The binder covered a patch of helices and loops on a high-potential iron-sulfur protein from Gammaproteobacteria, a surface where exposed leucines and prolines lay among charged and amide side chains. All structures and binding outcomes described here came from computation, not measurement.

Target: MEPDQSTGEQPTESSAADADADAADAQAGSQDASANETQPKLSEDSPQAKRLAYVHDADDVIASEQPRYEEGQQCTNCQLYQGTPDDEWAGCPLFAGKLVKGTGWCNAYAPRSG

Starting antibody Fv: VH: QVQLQESGPGLVAPSQSLSITCTVSGFSRIEPIANWVRQPPGKGLEWLGMILSNGITSYNSALKSRLSISKDNSKSQVFLKMNSLHTDDTARYYCARIDSDFDEYWGQGTTLTVSS VL: DIVLTQSPASLSASVGETVTITCRASGNIGKFLAWYQQKQGKSPQLLVYSTSSLDDGVPSRFSGSGSGTQYSLKINSLQPEDFGSYYCQHDDVFLSTFGGGTKLEIK

Co-folded model of the target and the binder:
Amino acid sequence: MEPDQSTGEQPTESSAADADADAADAQAGSQDASANETQPKLSEDSPQAKRLAYVHDADDVIASEQPRYEEGQQCTNCQLYQGTPDDEWAGCPLFAGKLVKGTGWCNAYAPRSG
Amino acid sequence: QVQLQESGPGLVAPSQSLSITCTVSGFSRIEPIANWVRQPPGKGLEWLGMILSNGITSYNSALKSRLSISKDNSKSQVFLKMNSLHTDDTARYYCARIDSDFDEYWGQGTTLTVSS
Amino acid sequence: DIVLTQSPASLSASVGETVTITCRASGNIGKFLAWYQQKQGKSPQLLVYSTSSLDDGVPSRFSGSGSGTQYSLKINSLQPEDFGSYYCQHDDVFLSTFGGGTKLEIK
Repeated sequence: MEPDQSTGEQPTESSAADADADAADAQAGSQDASANETQPKLSEDSPQAKRLAYVHDADDVIASEQPRYEEGQQCTNCQLYQGTPDDEWAGCPLFAGKLVKGTGWCNAYAPRSG
Repeated sequence: QVQLQESGPGLVAPSQSLSITCTVSGFSRIEPIANWVRQPPGKGLEWLGMILSNGITSYNSALKSRLSISKDNSKSQVFLKMNSLHTDDTARYYCARIDSDFDEYWGQGTTLTVSS
Repeated sequence: DIVLTQSPASLSASVGETVTITCRASGNIGKFLAWYQQKQGKSPQLLVYSTSSLDDGVPSRFSGSGSGTQYSLKINSLQPEDFGSYYCQHDDVFLSTFGGGTKLEIK
């Protein structure tokens, strides 16, 4: 079986696209694996994470080292979080191909305007 | 291996617009972070703006009203547009890109001269 | 916006000397300061990121330090190939600024 090359998010709908269209009896053969794949989680020890001081839990931020950190900041309320607040893990364009934790934080945190 | 090349018009008259293209090869499957930086002759570096893999942009606040950065992922290209050119915009324009491992790459730059 | 004030604007030194270039930020930028070297006619090259982390291949005679609003680049045992211009940069993904530069000339 071929390996999953997952860079997907939450469950996807891979099967229904053609089924309803105009007497949908046509079945394509093997399927795109994206529906069952998940992207790997960002490691706090990765060079990328260290470069931006990413942590999985904003409560682990050492404030004396991260003067930009303000209590309450986390990925779920960051402009870049590619999930909803209910998603524990979601994408971030700064860490392409990896999932960040919604409770996490990094130095590139960007609040909404205001 | 990553290679970046800037290309632009070279010479442009004042009040016209600039369009510079940054073409990259050798990046992985992930859309990179791209920055634009310029350097007037004999002077320092000035950051112009950036574009993320998802299309989000941010600009130098002093130049924001004249700048636009966009990309075409199918051609591995990032574009810089600048309107209402002045002779002060004469500079070497660099594209700098950061890959998914956060390795940083710079093009050779392309010179823009704004002159009548 | 963060403004970086870099000093000195120019500096002459002999091979073997130790030099220090400073960068002062208009506000607290934590660890997020980088240093670049630019040799004449070449593109800038990253030397230091995150205040003190050397980029791959950078000689250990280079070192960065600082915190808050005050940062330094130190070059121990200056070599002829170290001449050129040096820039500090506030390394913020959404907004970035460069210092005005320091031109290092070797006597």

Binder residues carry H: or L: for the heavy or light chain, numbered sequentially along each, and target residues have no prefix. Initially, the heavy chain gathered around L94 and reached Q48 and R51, while the light chain formed salt bridges with E65 and R68. Each candidate was made from, and compared with, the best design so far, called the parent.

## Candidate 1

H:I56->W + H:F102->K lowered predicted affinity. In CDR-H3, H:F102 had packed against Q48, R51, L52 and L94, whereas lysine only grazed P47. The CDR-H2 tryptophan reached P3, G8 and L80, and the shifted pose added a salt bridge to K98. These gains perhaps could not replace the aromatic packing.

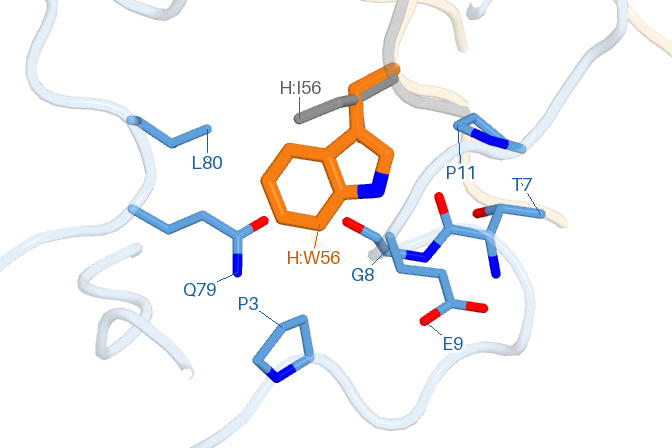
H:I56->W near P3, G8 and L80, with the old side chain gray, the new one orange and target residues blue. Here and below, any dashes link polar atoms that lie close in one sampled model; the text follows the consensus of the predictions, so the two can differ.

## Candidate 2

L:I29->A left predicted binding essentially unchanged. Both side chains only brushed P67 from CDR-L1, so little contact was at stake, although the pose moved.

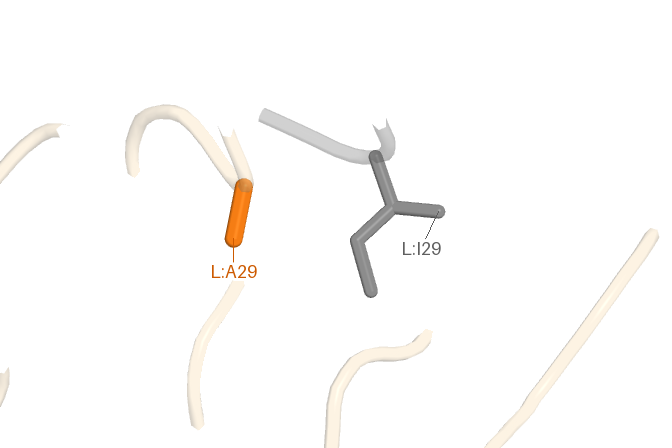
L:I29->A, with no target residue close enough to draw.

## Candidate 3

H:L52->H + L:D92->N caused a large predicted loss, and no reliable pose emerged. The CDR-H2 leucine had rested on L80 and L94, and the CDR-L3 aspartate had paired with R68. A polar ring among leucines or the missing negative charge could each have been responsible.

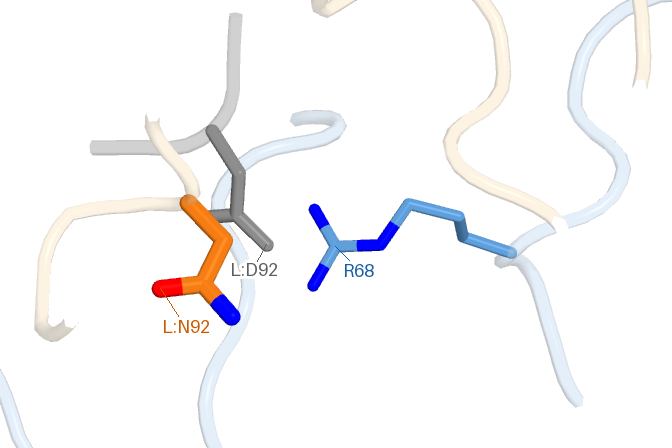
L:D92->N beside R68.

## Candidate 4

With L:F94->I, predicted affinity was about the same. The CDR-L3 ring had packed on L80 and A110, while isoleucine scarcely reached A108 in a shifted pose. That packing appeared dispensable in this parent.

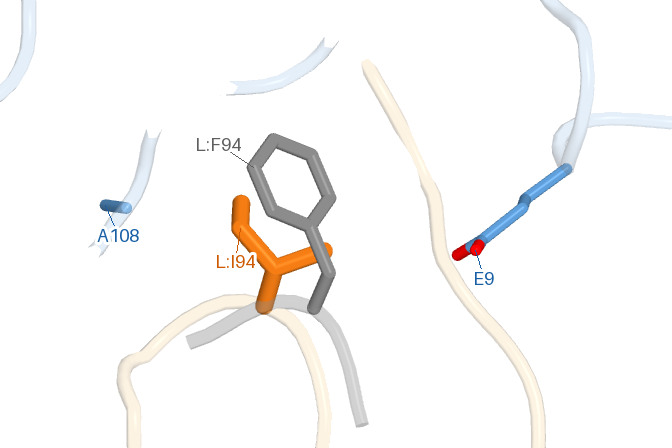
L:F94->I with E9 and A108.

## Candidate 5

H:E31->L + L:N28->F was inferior by the score. Neither residue at H:31, in CDR-H1, held a steady target contact. The CDR-L1 phenylalanine kept the asparagine's contact with P67 and added S64 as the pose shifted, so the contacts did not explain the loss.

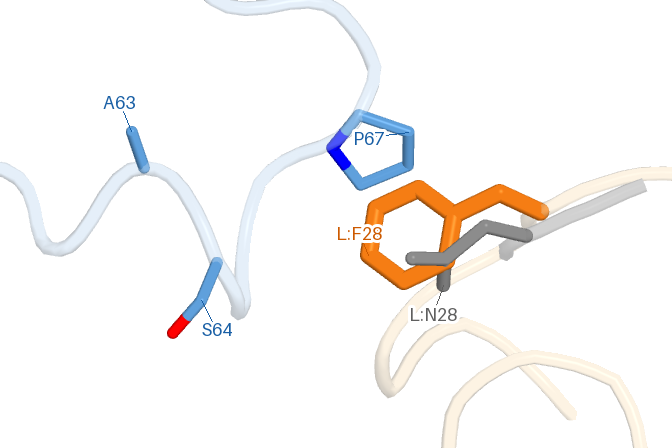
L:N28->F near A63, S64 and P67.

## Candidate 6

Predicted binding was reduced by L:G30->K + L:D92->Y. Glycine had skimmed P67 from CDR-L1, while lysine packed on P67 and R68 in a different pose. Tyrosine still lay against R68 but could not form the salt bridge. Removing an acid and adding a base beside this arginine was plausibly unfavorable.

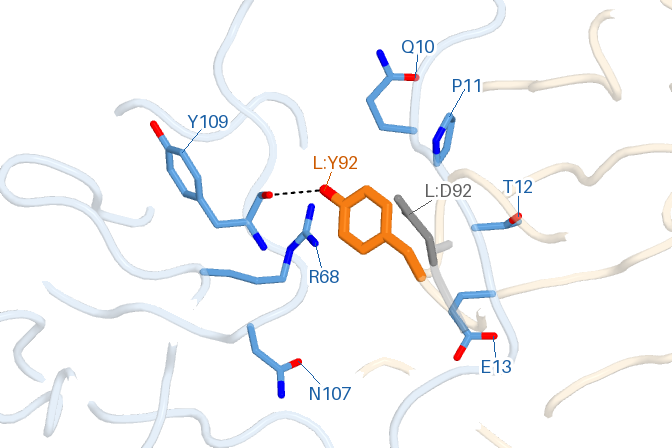
L:D92->Y with R68, N107 and Y109.

## Candidate 7

H:R29->Y made no appreciable difference to predicted affinity. This CDR-H1 position had no steady target contact before or after. Elsewhere, L:D91 gained a salt bridge with R51, L:F32 reached A53, and L:F94 lost A110.

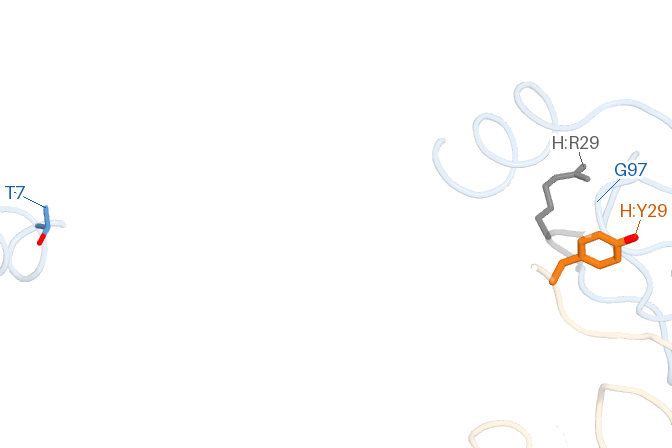
H:R29->Y with T7 and G97.

## Candidate 8

H:S100->L + H:F102->Q sharply reduced predicted binding and left the pose uncertain. These CDR-H3 residues had made backbone hydrogen bonds to Q48 and R51, respectively. Glutamine lacks the ring's broad nonpolar face, and leucine may have crowded the loop, but their effects were not separated.

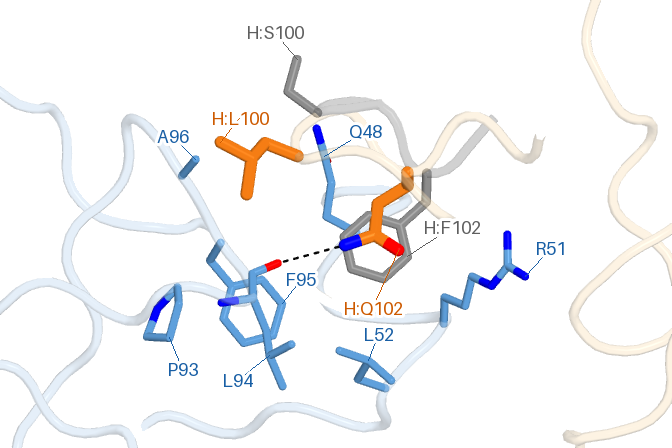
H:S100->L + H:F102->Q near Q48, R51, L52 and L94.

## Candidate 9

For H:I56->R + L:K31->N, predicted binding was roughly level with the parent's. Arginine hydrogen-bonded to Q79, which isoleucine had hardly reached, while CDR-L1 lost its salt bridge to E65. The changes may have cancelled, or both may have mattered little.

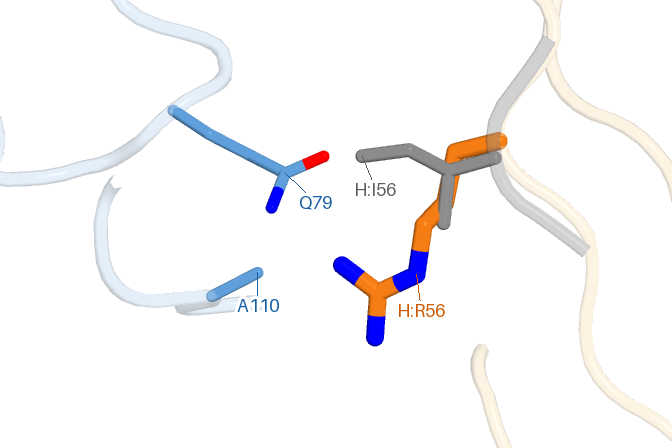
H:I56->R with Q79 and A110.

## Candidate 10

H:I33->L + L:S50->D brought a predicted loss. In CDR-H1, leucine failed to keep isoleucine's packing on L94, suggesting that side-chain shape mattered. In CDR-L2, serine had grazed R51, and aspartate grazed both K50 and R51 without forming a salt bridge.

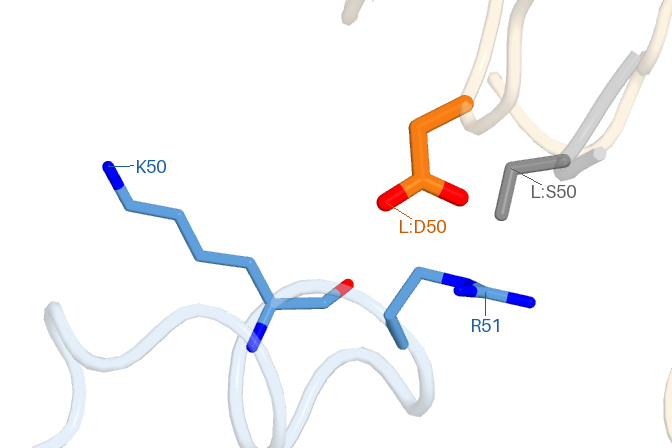
L:S50->D beside K50 and R51.

## Candidate 11

After L:N28->G, predicted affinity held about steady. Packing on P67 dwindled to a light touch, suggesting that the asparagine side chain contributed little.

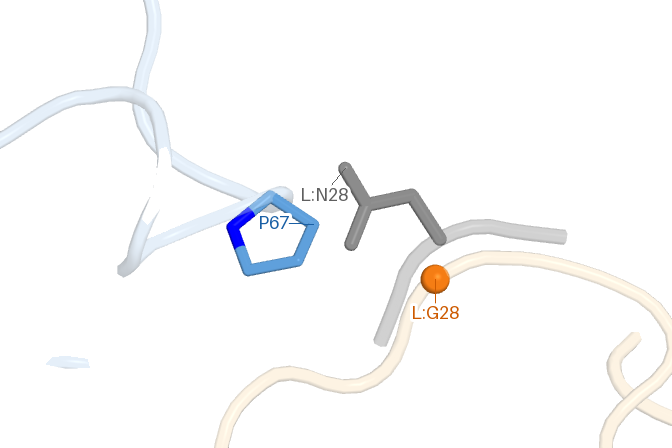
L:N28->G beside P67.

## Candidate 12

L:Y49->I was comparable to the parent by the score. This framework position still packed on R51 after a shift in pose, so an aliphatic side chain apparently served as well as the ring.

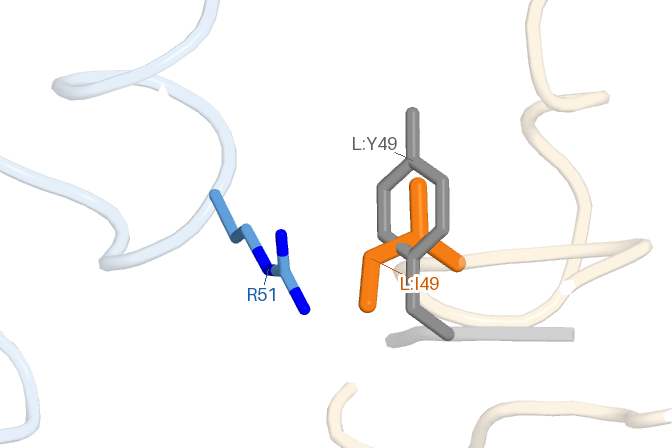
L:Y49->I beside R51.

## Candidate 13

H:R29->K + L:F32->Q improved predicted binding and became the parent. H:29 still made no steady contact. In CDR-L1, phenylalanine had packed on Q66 and N107, whereas glutamine both packed on and hydrogen-bonded to N107. Pairing two amides was a plausible source of the gain, though it was not tested alone. The pose also shifted, and L:F94 lost A110.

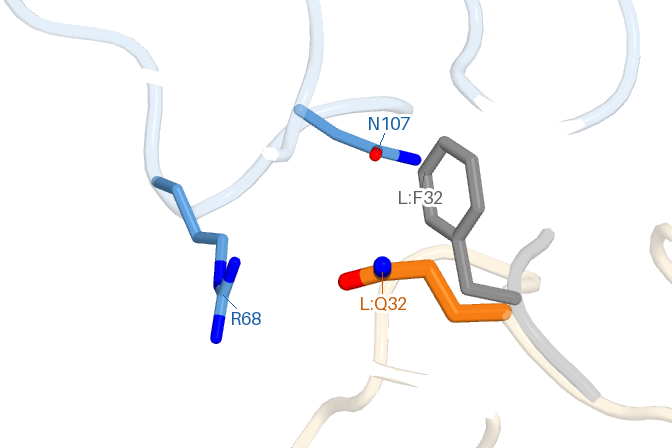
L:F32->Q with R68 and N107.

## Candidate 14

Predicted affinity was lower with H:N54->Y + L:D92->I. The CDR-H2 tyrosine preserved asparagine's packing on P93, but isoleucine gave up the salt bridge and barely met R68. H:P32 also left L94 as the pose moved. Loss of the charge pair was again a likely contributor.

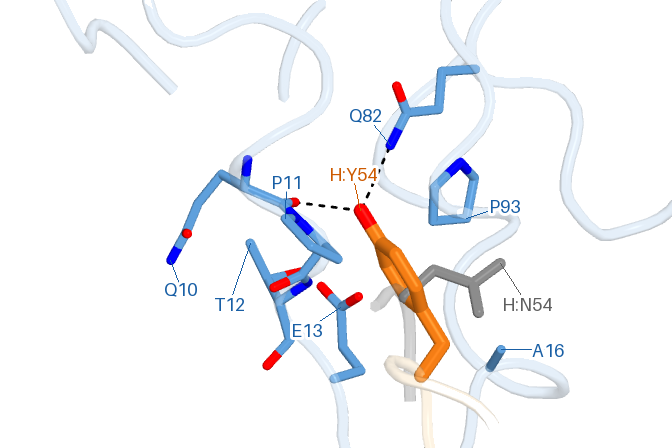
H:N54->Y with Q82 and P93.

## Candidate 15

H:S100->N + L:G30->D was far inferior by the score and yielded no dependable pose. Serine had bonded to Q48 through its backbone, and glycine had lain lightly against E65, Q66 and P67. Either site may have lacked room, and aspartate may have been repelled by E65.

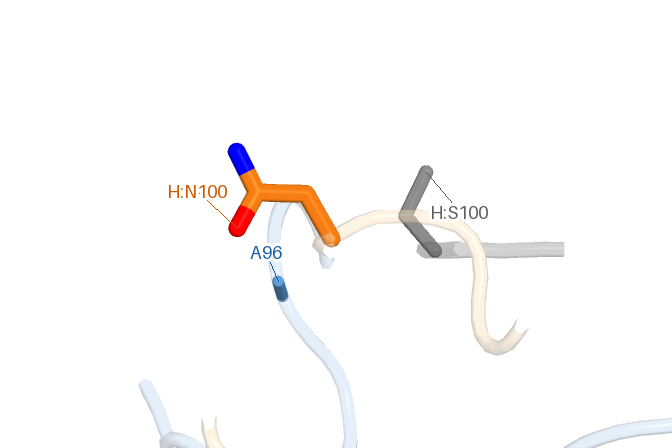
H:S100->N near A96.

## Candidate 16

H:I56->R + L:F94->W gave a predicted gain, and both mutations were carried forward. In a shifted pose, arginine exchanged isoleucine's packing on P3 for a hydrogen bond to Q79. Phenylalanine had packed only on A108 in this parent, while tryptophan covered L80, A108 and A110 and hydrogen-bonded to the A108 backbone. Its larger ring and NH donor seemed well suited there, although arginine may have shared in the gain.

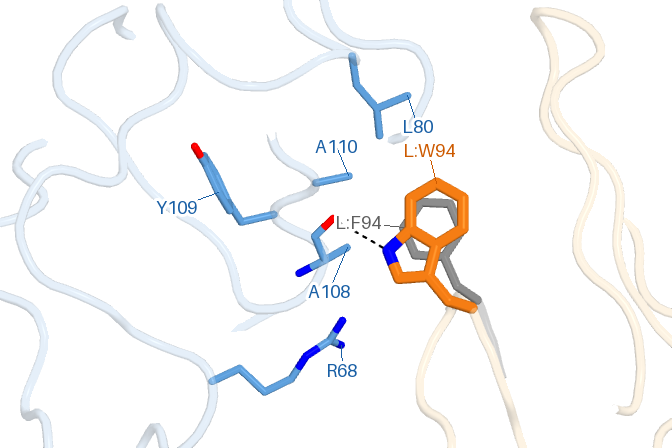
L:F94->W with L80, A108 and A110.

## Candidate 17

With H:P32->I, predicted affinity was higher, and the mutation was kept. The CDR-H1 proline had packed on L94, yet isoleucine made no steady contact. Instead the pose shifted: H:I33 reached A96, H:L52 reached P93, and H:S53 formed a backbone-to-backbone hydrogen bond with P93. Packing on L80 by H:L52, on L52 by H:F102 and on N107 by L:Q32 was lost. The benefit was probably indirect, with the removal of proline's backbone constraint letting the loops resettle.

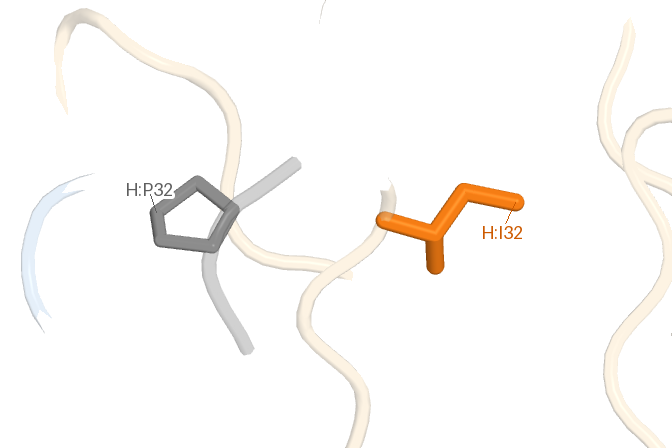
H:P32->I, with no target residue near enough to show.

## The final design

Candidate 17 was the best overall, with a confidently modelled interface and predicted binding far above that of the start. It carried H:R29->K + H:P32->I + H:I56->R + L:F32->Q + L:F94->W.

Final sequences: VH: QVQLQESGPGLVAPSQSLSITCTVSGFSKIEIIANWVRQPPGKGLEWLGMILSNGRTSYNSALKSRLSISKDNSKSQVFLKMNSLHTDDTARYYCARIDSDFDEYWGQGTTLTVSS VL: DIVLTQSPASLSASVGETVTITCRASGNIGKQLAWYQQKQGKSPQLLVYSTSSLDDGVPSRFSGSGSGTQYSLKINSLQPEDFGSYYCQHDDVWLSTFGGGTKLEIK

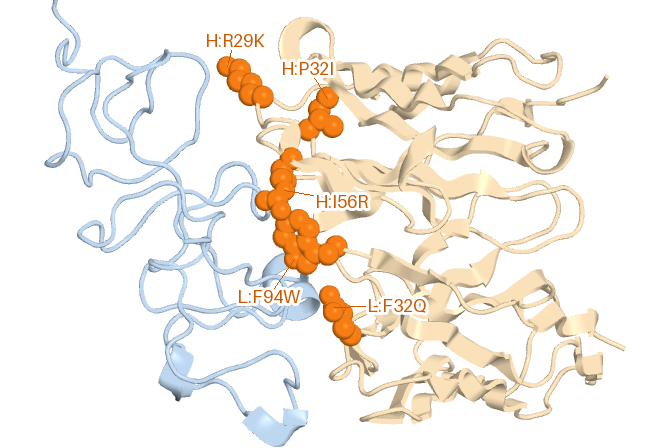
The final complex, with the target pale blue, the binder pale orange and side chains that differ from the start as orange spheres.

The predictions favored nonpolar side chains against P93, L94 and A96, supplied by H:I33 and H:L52, with H:S53 bonding to the P93 backbone. They also favored tryptophan at L:94 over L80 and A108, an amide at L:32 facing N107, and arginine at H:56 reaching Q79, although each arrived with a second mutation. Opposite charges completed the modelled interface: L:D92 met R68, L:D91 and H:E104 met R51, and L:K31 met E65. L:28, L:29, L:49 and H:29 tolerated change.

The predictions disfavored removing the acid at L:92, replacing the ring at H:102 with a polar side chain, and enlarging H:S100 or L:G30. Each was tested only within paired mutations, so the cautions rested on repeated patterns. Single pairs also warned against altering H:I33 or H:L52. Extra contacts alone did not ensure a predicted gain, and the favored design matched nonpolar surface, hydrogen-bond partners and charge to each part of the site.